# Side-chain changes in a minibinder against a Bacillales lipoyl-binding domain-containing protein

The starting design was a 74-residue helical minibinder that rested its second and fourth helices against strands and loops of a lipoyl-binding domain-containing protein from Bacillales. All structures and binding effects were predicted by computation, and none was measured.

Target sequence, possibly one domain of the protein: MFEEMITSPYNGVIQQVLIKEKTRIYEWEPLFLIKSEAGELLSVKMGVSGEIQSLEVQEGDNVVPGMVLAYVKEELVVSACD

Starting binder sequence: PRERVRRLREALARVGGPGWSHAQYQAFRLAMRSDEAFRLVAEAIRELAREFSGEYARNFRILLQRIEEVKAAQ

Co-folded model of the target and the binder:
């Protein structure tokens, strides 16, 4: 089983969750909006596509850098780089 | 696996720092390699969840739960 972690690069608060469990995400689409400690609204994106397996946070949750927000089952059909 | 888990635990303890998310990914992968590695990683994460508080402790509990769920599905 091959899963990736969606993690926050920011310290802040989850302003909006743009994804749902068991739905597909696409490379570089916005996944979360986080309001930074400086008050900026920042998006979380990842360079993977796949299906959300579990969503670990909700709107209003405090987050820190590196914190897991969700798990994704990556849809890699070519695994030569593994 | 004891030495790899020990180094991994040190990396996980650097909460919020560079490489912390990568260490979490490595913990996940190591835990899936064998039953012994799973037990060592799970115990290390459990200990970390008790050592920290707030969002860091919550994150360790999330990581542990996911590792346990995936391991059980094998």
């Amino acid at each position: 089983m091959f899963e990736e972690m969606i993690t926050s690069p920011y310290n802040g608060v989850i302003q909006q969750v743009l994804i749902k469990e068991k739905t597909r995400i696409y490379e570089w689409e916005p996944l979360f909006l986080i309001k930074s400690e400086a008050g900026e609204l920042l998006s979380v994106k990842m360079g993977v596509s796949g299906e959300i397996q579990s969503l670990e946070v909700q709107e209003g949750d405090n987050v820190v850098p590196g914190m897991v927000l969700a798990y994704v089952k990556e849809e890699l059909v070519v695994s030569a780089c593994d | 696996p004891r030495e790899r888990v020990r180094r991994l635990r040190e990396a996980l303890a650097r909460v919020g720092g560079p490489g912390w998310s990568h260490a979490q990914y490595q913990a996940f992968r190591l835990a899936m390699r064998s039953d012994e590695a799973f037990r060592l990683v799970a115990e290390a994460i459990r200990e970390l969840a008790r050592e920290f508080s707030g969002e860091y402790a919550r994150n360790f509990r999330i990581l542990l739960q996911r590792i346990e769920e995936v391991k059980a599905a094998q």

On binder helix 2, Trp20, Ser21, Gln24 and Phe28 covered the target's Val64–Gly66 loop segment and its strand residues Glu3, Met5 and Thr7. On helix 4, Glu55, Tyr56, Arg58, Asn59 and Ile62 met target residues between Glu56 and Val68, while Arg66 reached target Glu3 and Tyr71. Each mutant was made from and compared with the parent, meaning the best design at that point.

## N59Q

Binder Asn59, on helix 4, lay against target Met67 and hydrogen-bonded to the backbone of Val68. Lengthening it to glutamine was predicted to impair binding severely, and the change was not kept. The mutant could not be placed reliably on the target. Glutamine retains the amide, so the extra methylene probably pushed that group out of register with its backbone partner.

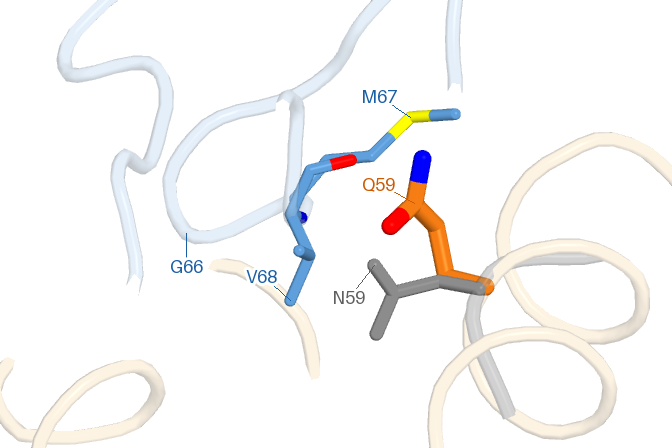
N59Q overlaid on the parent's pose, with the old side chain in gray, the new one in orange and target Gly66, Met67 and Val68 in blue. Only one of the repeated predictions is pictured each time, with dashes for its possible hydrogen bonds; the text counts only contacts that most of the models share.

## R66N

Asparagine replaced binder Arg66, which formed a salt bridge with target Glu3 and leaned on Tyr71. The modelled interaction became much weaker, so arginine stayed. No dependable binding geometry emerged. A short, neutral side chain presumably could neither pair with the carboxylate nor cover the aromatic ring.

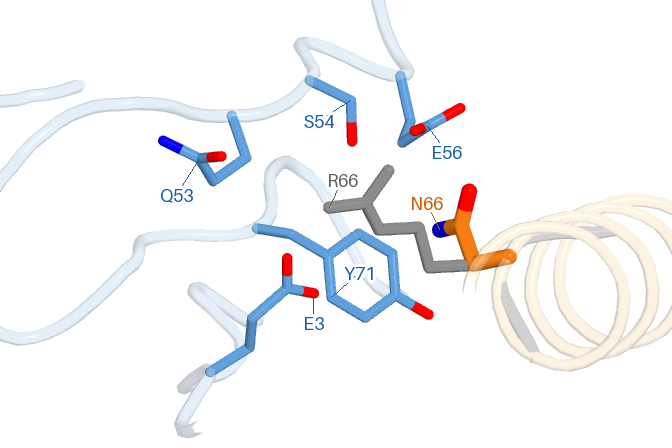
R66N overlaid on the parent's pose, with target Glu3, Gln53, Ser54, Glu56 and Tyr71.

## R58K

Binder Arg58, which paired with target Asp61 and hydrogen-bonded to the backbone of Glu56, was changed to lysine. The mutant was predicted to bind about as well as the parent, which was retained. Lysine kept the salt bridge, lost the hydrogen bond and rested on target Met67. Positive charge therefore seemed more important here than the group carrying it.

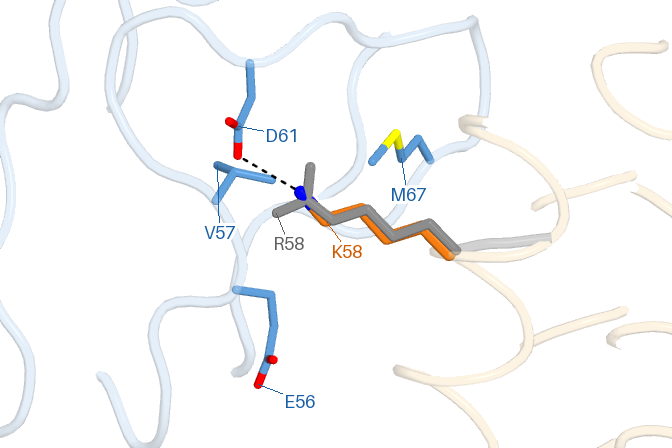
R58K with target Glu56, Val57, Asp61 and Met67.

## L63E

Leu63 on binder helix 4 only grazed target Met5 and Tyr71. Glutamate in its place was expected to reduce affinity sharply and was not adopted. The mutant's position on the target was uncertain. The leucine's marginal contacts did not explain so large an effect, but a charge in these largely nonpolar surroundings may have been costly to bury or disturbed the binder's own packing.

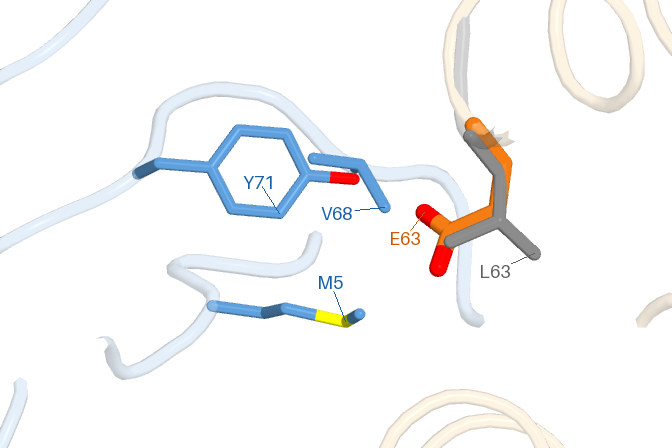
L63E overlaid on the parent's pose, with target Met5, Val68 and Tyr71.

## Q65R

Gln65 on binder helix 4, which had no persistent contact with the target, was changed to arginine. This mutant outperformed the starting design in silico and became the parent. Arg65 formed a salt bridge with target Glu56. A long, positive side chain plausibly suited this acidic edge, although the ion pair need not have been the whole reason.

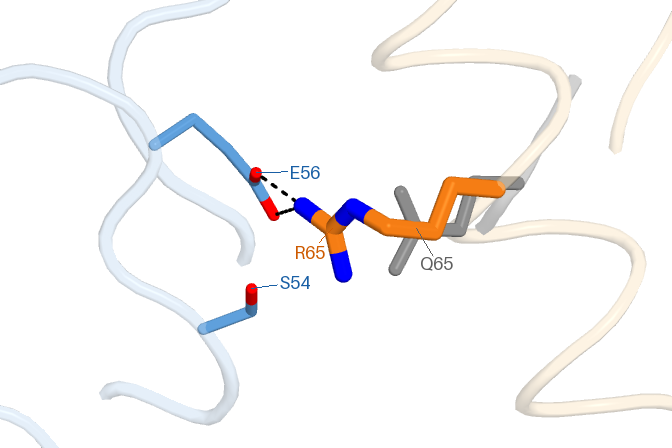
Q65R with target Ser54 and Glu56.

## I62Y

Tyrosine was substituted for binder Ile62, which sat against target Glu56. The mutant was predicted to bind worse and was set aside. Its placement was too uncertain to assign contacts. The ring may have been too bulky for a site where helix 4 ran close to the target.

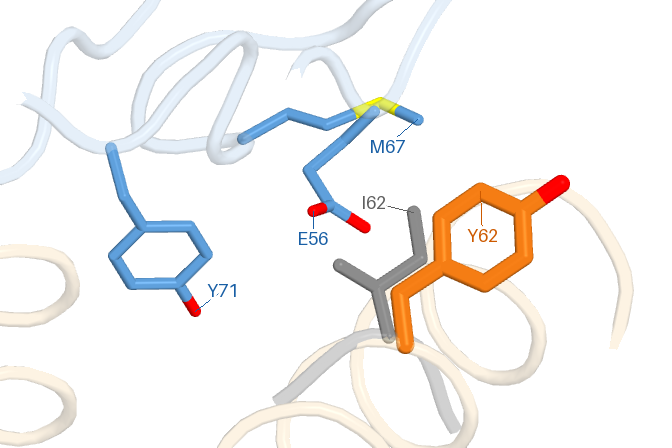
I62Y with target Glu56, Met67 and Tyr71.

## R66L

Binder Arg66, the partner of target Glu3 and Tyr71, was changed to leucine. The mutant underperformed by a wide margin in silico, leaving the parent in place, and had no well-defined bound arrangement. Together with R66N, this suggested that neither a polar nor a hydrophobic shorter residue could replace arginine's combination of reach and charge.

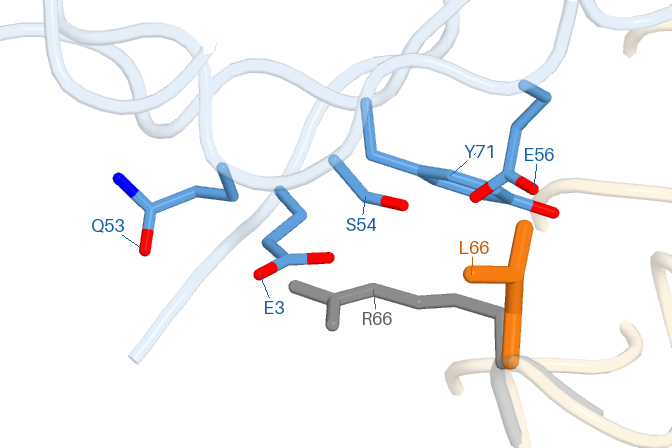
R66L overlaid on the parent's pose, with target Glu3, Gln53, Ser54, Glu56 and Tyr71.

## N59F

Phenylalanine replaced binder Asn59, which touched target Met67 and bonded to the Val68 backbone. The change was expected to reduce affinity greatly and was dropped. No reliable complex was obtained. The ring cannot make the amide's hydrogen bond, and since glutamine also fared badly, the site appeared to require both polarity and a compact shape.

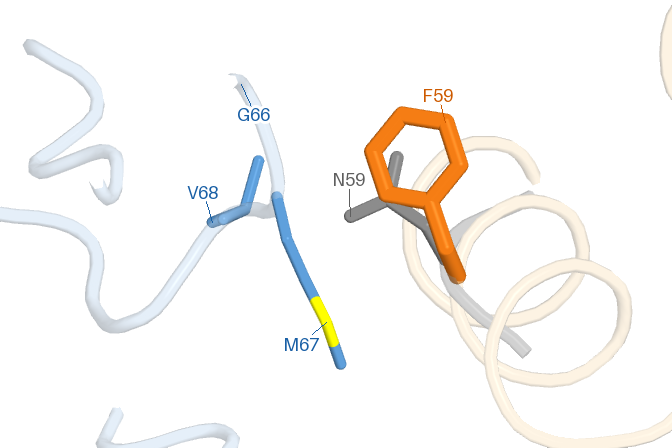
N59F with target Gly66, Met67 and Val68.

## W20Y

Trp20 on binder helix 2, which in the parent rested on target Gly66, was changed to tyrosine. This was predicted to improve binding markedly, and W20Y+Q65R became the parent. Tyr20 still lay on Gly66, but elsewhere binder Tyr56 gained a hydrogen bond to the backbone of target Pro65, and binder Ser21 lost its packing against target Thr7. The smaller ring may have let the two helices settle more favorably around the target loop.

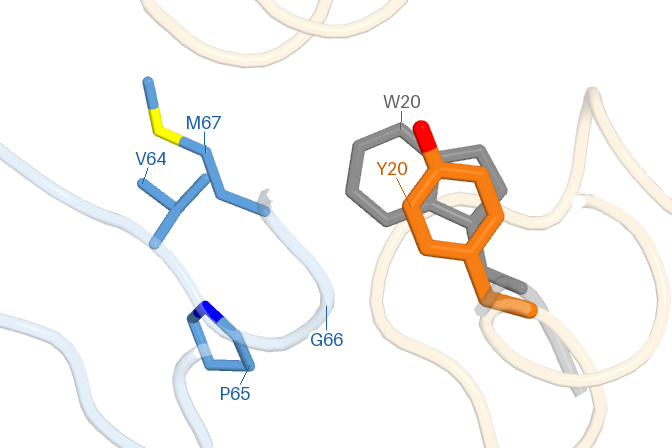
W20Y with target Val64, Pro65, Gly66 and Met67.

## Q24L

Binder Gln24, on helix 2, contacted target Met5 and hydrogen-bonded to the Gly66 backbone. With leucine there, the modelled interaction got weaker, so glutamine was kept. Leu24 preserved the Met5 contact but lost the hydrogen bond. Binder Asn59 picked up a bond to the same target residue's backbone, which apparently did not make up for losing the anchor on helix 2.

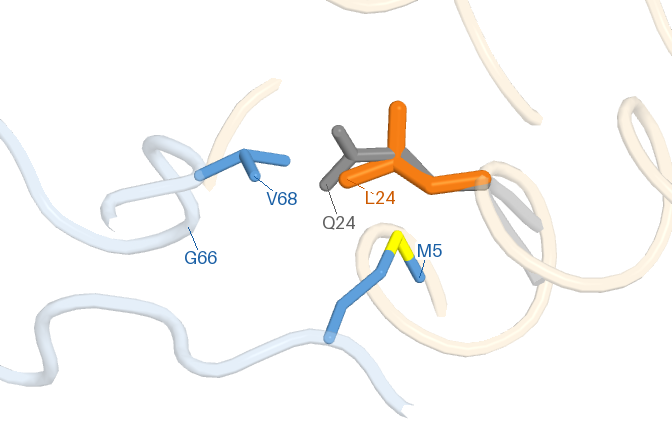
Q24L with target Met5, Gly66 and Val68.

## Y25F

Tyr25 on binder helix 2 lay against target Phe2 in the parent. Removing its hydroxyl left predicted binding essentially unchanged, and the parent stood. Phe25 only brushed target Glu3 and Met5, suggesting that neither the hydroxyl nor the Phe2 contact contributed much.

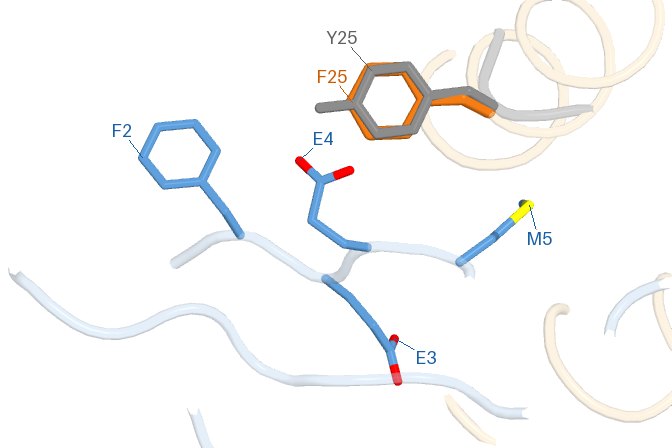
Y25F with target Phe2, Glu3, Glu4 and Met5.

## Y56M

Methionine replaced binder Tyr56, which covered target Val64 and hydrogen-bonded to the Pro65 backbone. The mutant was predicted to bind far worse and was not carried forward. It had no trustworthy docked position. A flexible side chain without a hydroxyl probably could not reproduce either the flat packing surface or the backbone bond.

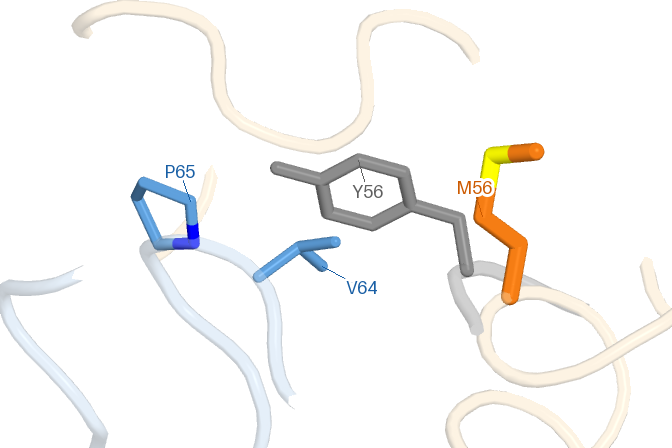
Y56M with target Val64 and Pro65.

## Y25W

Binder Tyr25, still in contact with target Phe2, was enlarged to tryptophan. In silico, the mutant performed on a par with the parent and did not replace it. Trp25 made only glancing contact with target Glu3, Glu4 and Met5. The similar results for three aromatic residues pointed to a peripheral position with room to spare.

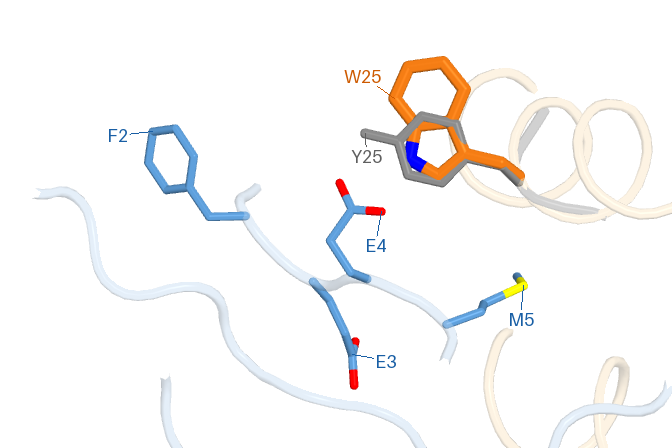
Y25W with target Phe2, Glu3, Glu4 and Met5.

## I62S

Binder Ile62, which in this parent touched target Glu56 and Val68, was changed to serine. The change was expected to enhance affinity, making W20Y+I62S+Q65R the parent. Ser62 exchanged those packing contacts for a hydrogen bond to Glu56. A small polar residue probably fitted beside the carboxylate better than a branched hydrocarbon. Tyrosine had also offered a hydroxyl, so size was likely part of the advantage.

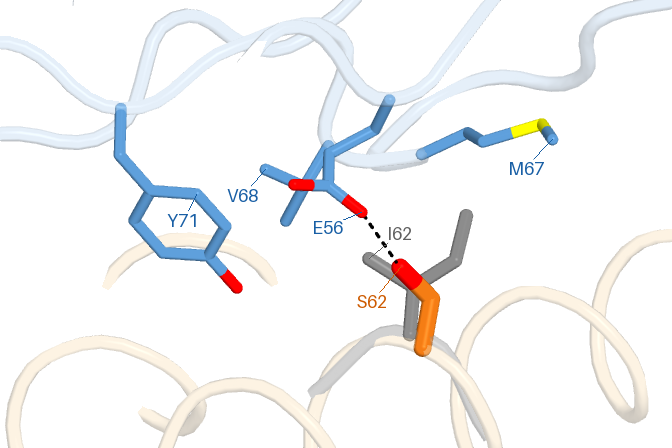
I62S with target Glu56, Met67, Val68 and Tyr71.

## Y56L

Leucine was substituted for binder Tyr56, the residue engaging target Val64 and the Pro65 backbone. The modelled interaction grew far weaker, and tyrosine was retained. Leu56 scarcely reached target Val64 and Met67. Binder Ser21 and Arg58 lost their hydrogen bonds to target Thr7 and the Glu56 backbone, respectively, and binder Glu55 came away from Val64. Meanwhile, binder Tyr25 gained hydrogen bonds to target Glu4 and the Met5 backbone, along with packing against Met5. This redistribution suggested that Tyr56 helped seat the whole binder, a role that neither leucine nor methionine filled.

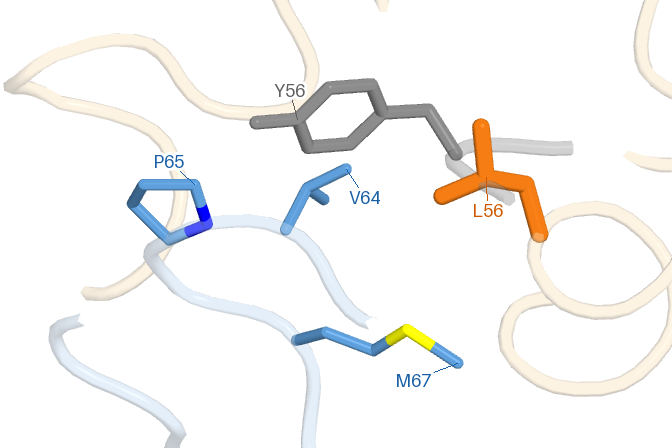
Y56L with target Val64, Pro65 and Met67.

## R65H

Binder Arg65, salt-bridged to target Glu56, was changed to histidine. Predicted affinity stayed about the same, and the parent was kept. His65 made no lasting target contact, and the hydrogen bond from binder Ser62 to Glu56 also disappeared. The contacts did not explain this tolerance, which cautioned against crediting the gains from Q65R and I62S solely to their bonds with Glu56.

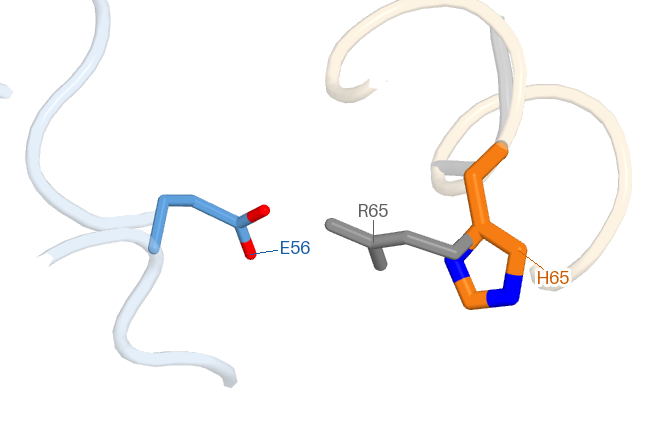
R65H with target Glu56.

## W20Y+I62S+Q65R

The best design of the series carried W20Y+I62S+Q65R. It was predicted to bind far better than the starting design, and its interface was modelled with confidence.

Final binder sequence: PRERVRRLREALARVGGPGYSHAQYQAFRLAMRSDEAFRLVAEAIRELAREFSGEYARNFRSLLRRIEEVKAAQ

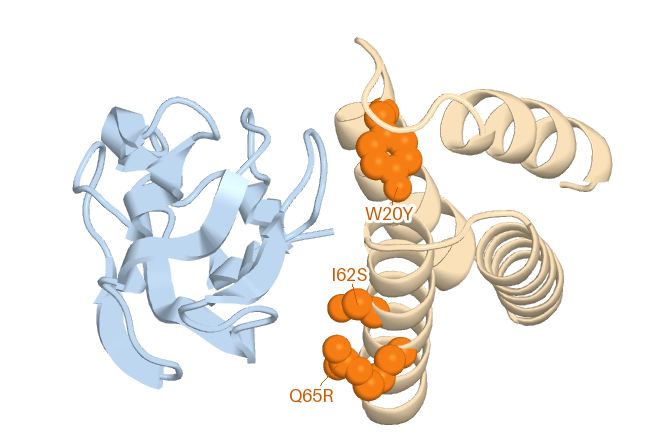
The whole final complex, with the target in pale blue, the binder in pale orange and the side chains changed by W20Y+I62S+Q65R as orange spheres.

## What the predictions favored

The predictions favored a binder that gripped the backbone of the target's Val64–Val68 loop with closely fitted side chains. Binder Tyr56, Gln24 and Asn59 hydrogen-bonded to target Pro65, Gly66 and Val68, respectively, while packing against Val64, Met5 and Met67. At binder position 20, tyrosine was strongly preferred to tryptophan over the same loop. Binder Ser21, Phe28 and Glu55 also made contacts but were not varied.

Around this center, the target's acidic residues were best met by basic or small polar side chains. Binder position 66 called for arginine, spanning target Glu3, Ser54 and Tyr71, whereas position 58 accepted arginine or lysine opposite target Asp61. Near target Glu56, serine was preferred at binder position 62, and arginine did better than glutamine at 65, although histidine served about as well in the Ser62 background. Binder position 25 tolerated each aromatic residue tried.

On the binder, the predictions argued against enlarging Asn59, placing a bulky ring at 62, replacing Gln24 or Tyr56 with nonpolar chains, or exchanging Arg66 for a shorter neutral residue. They also disfavored a negative charge in place of Leu63, even though that residue hardly met the target.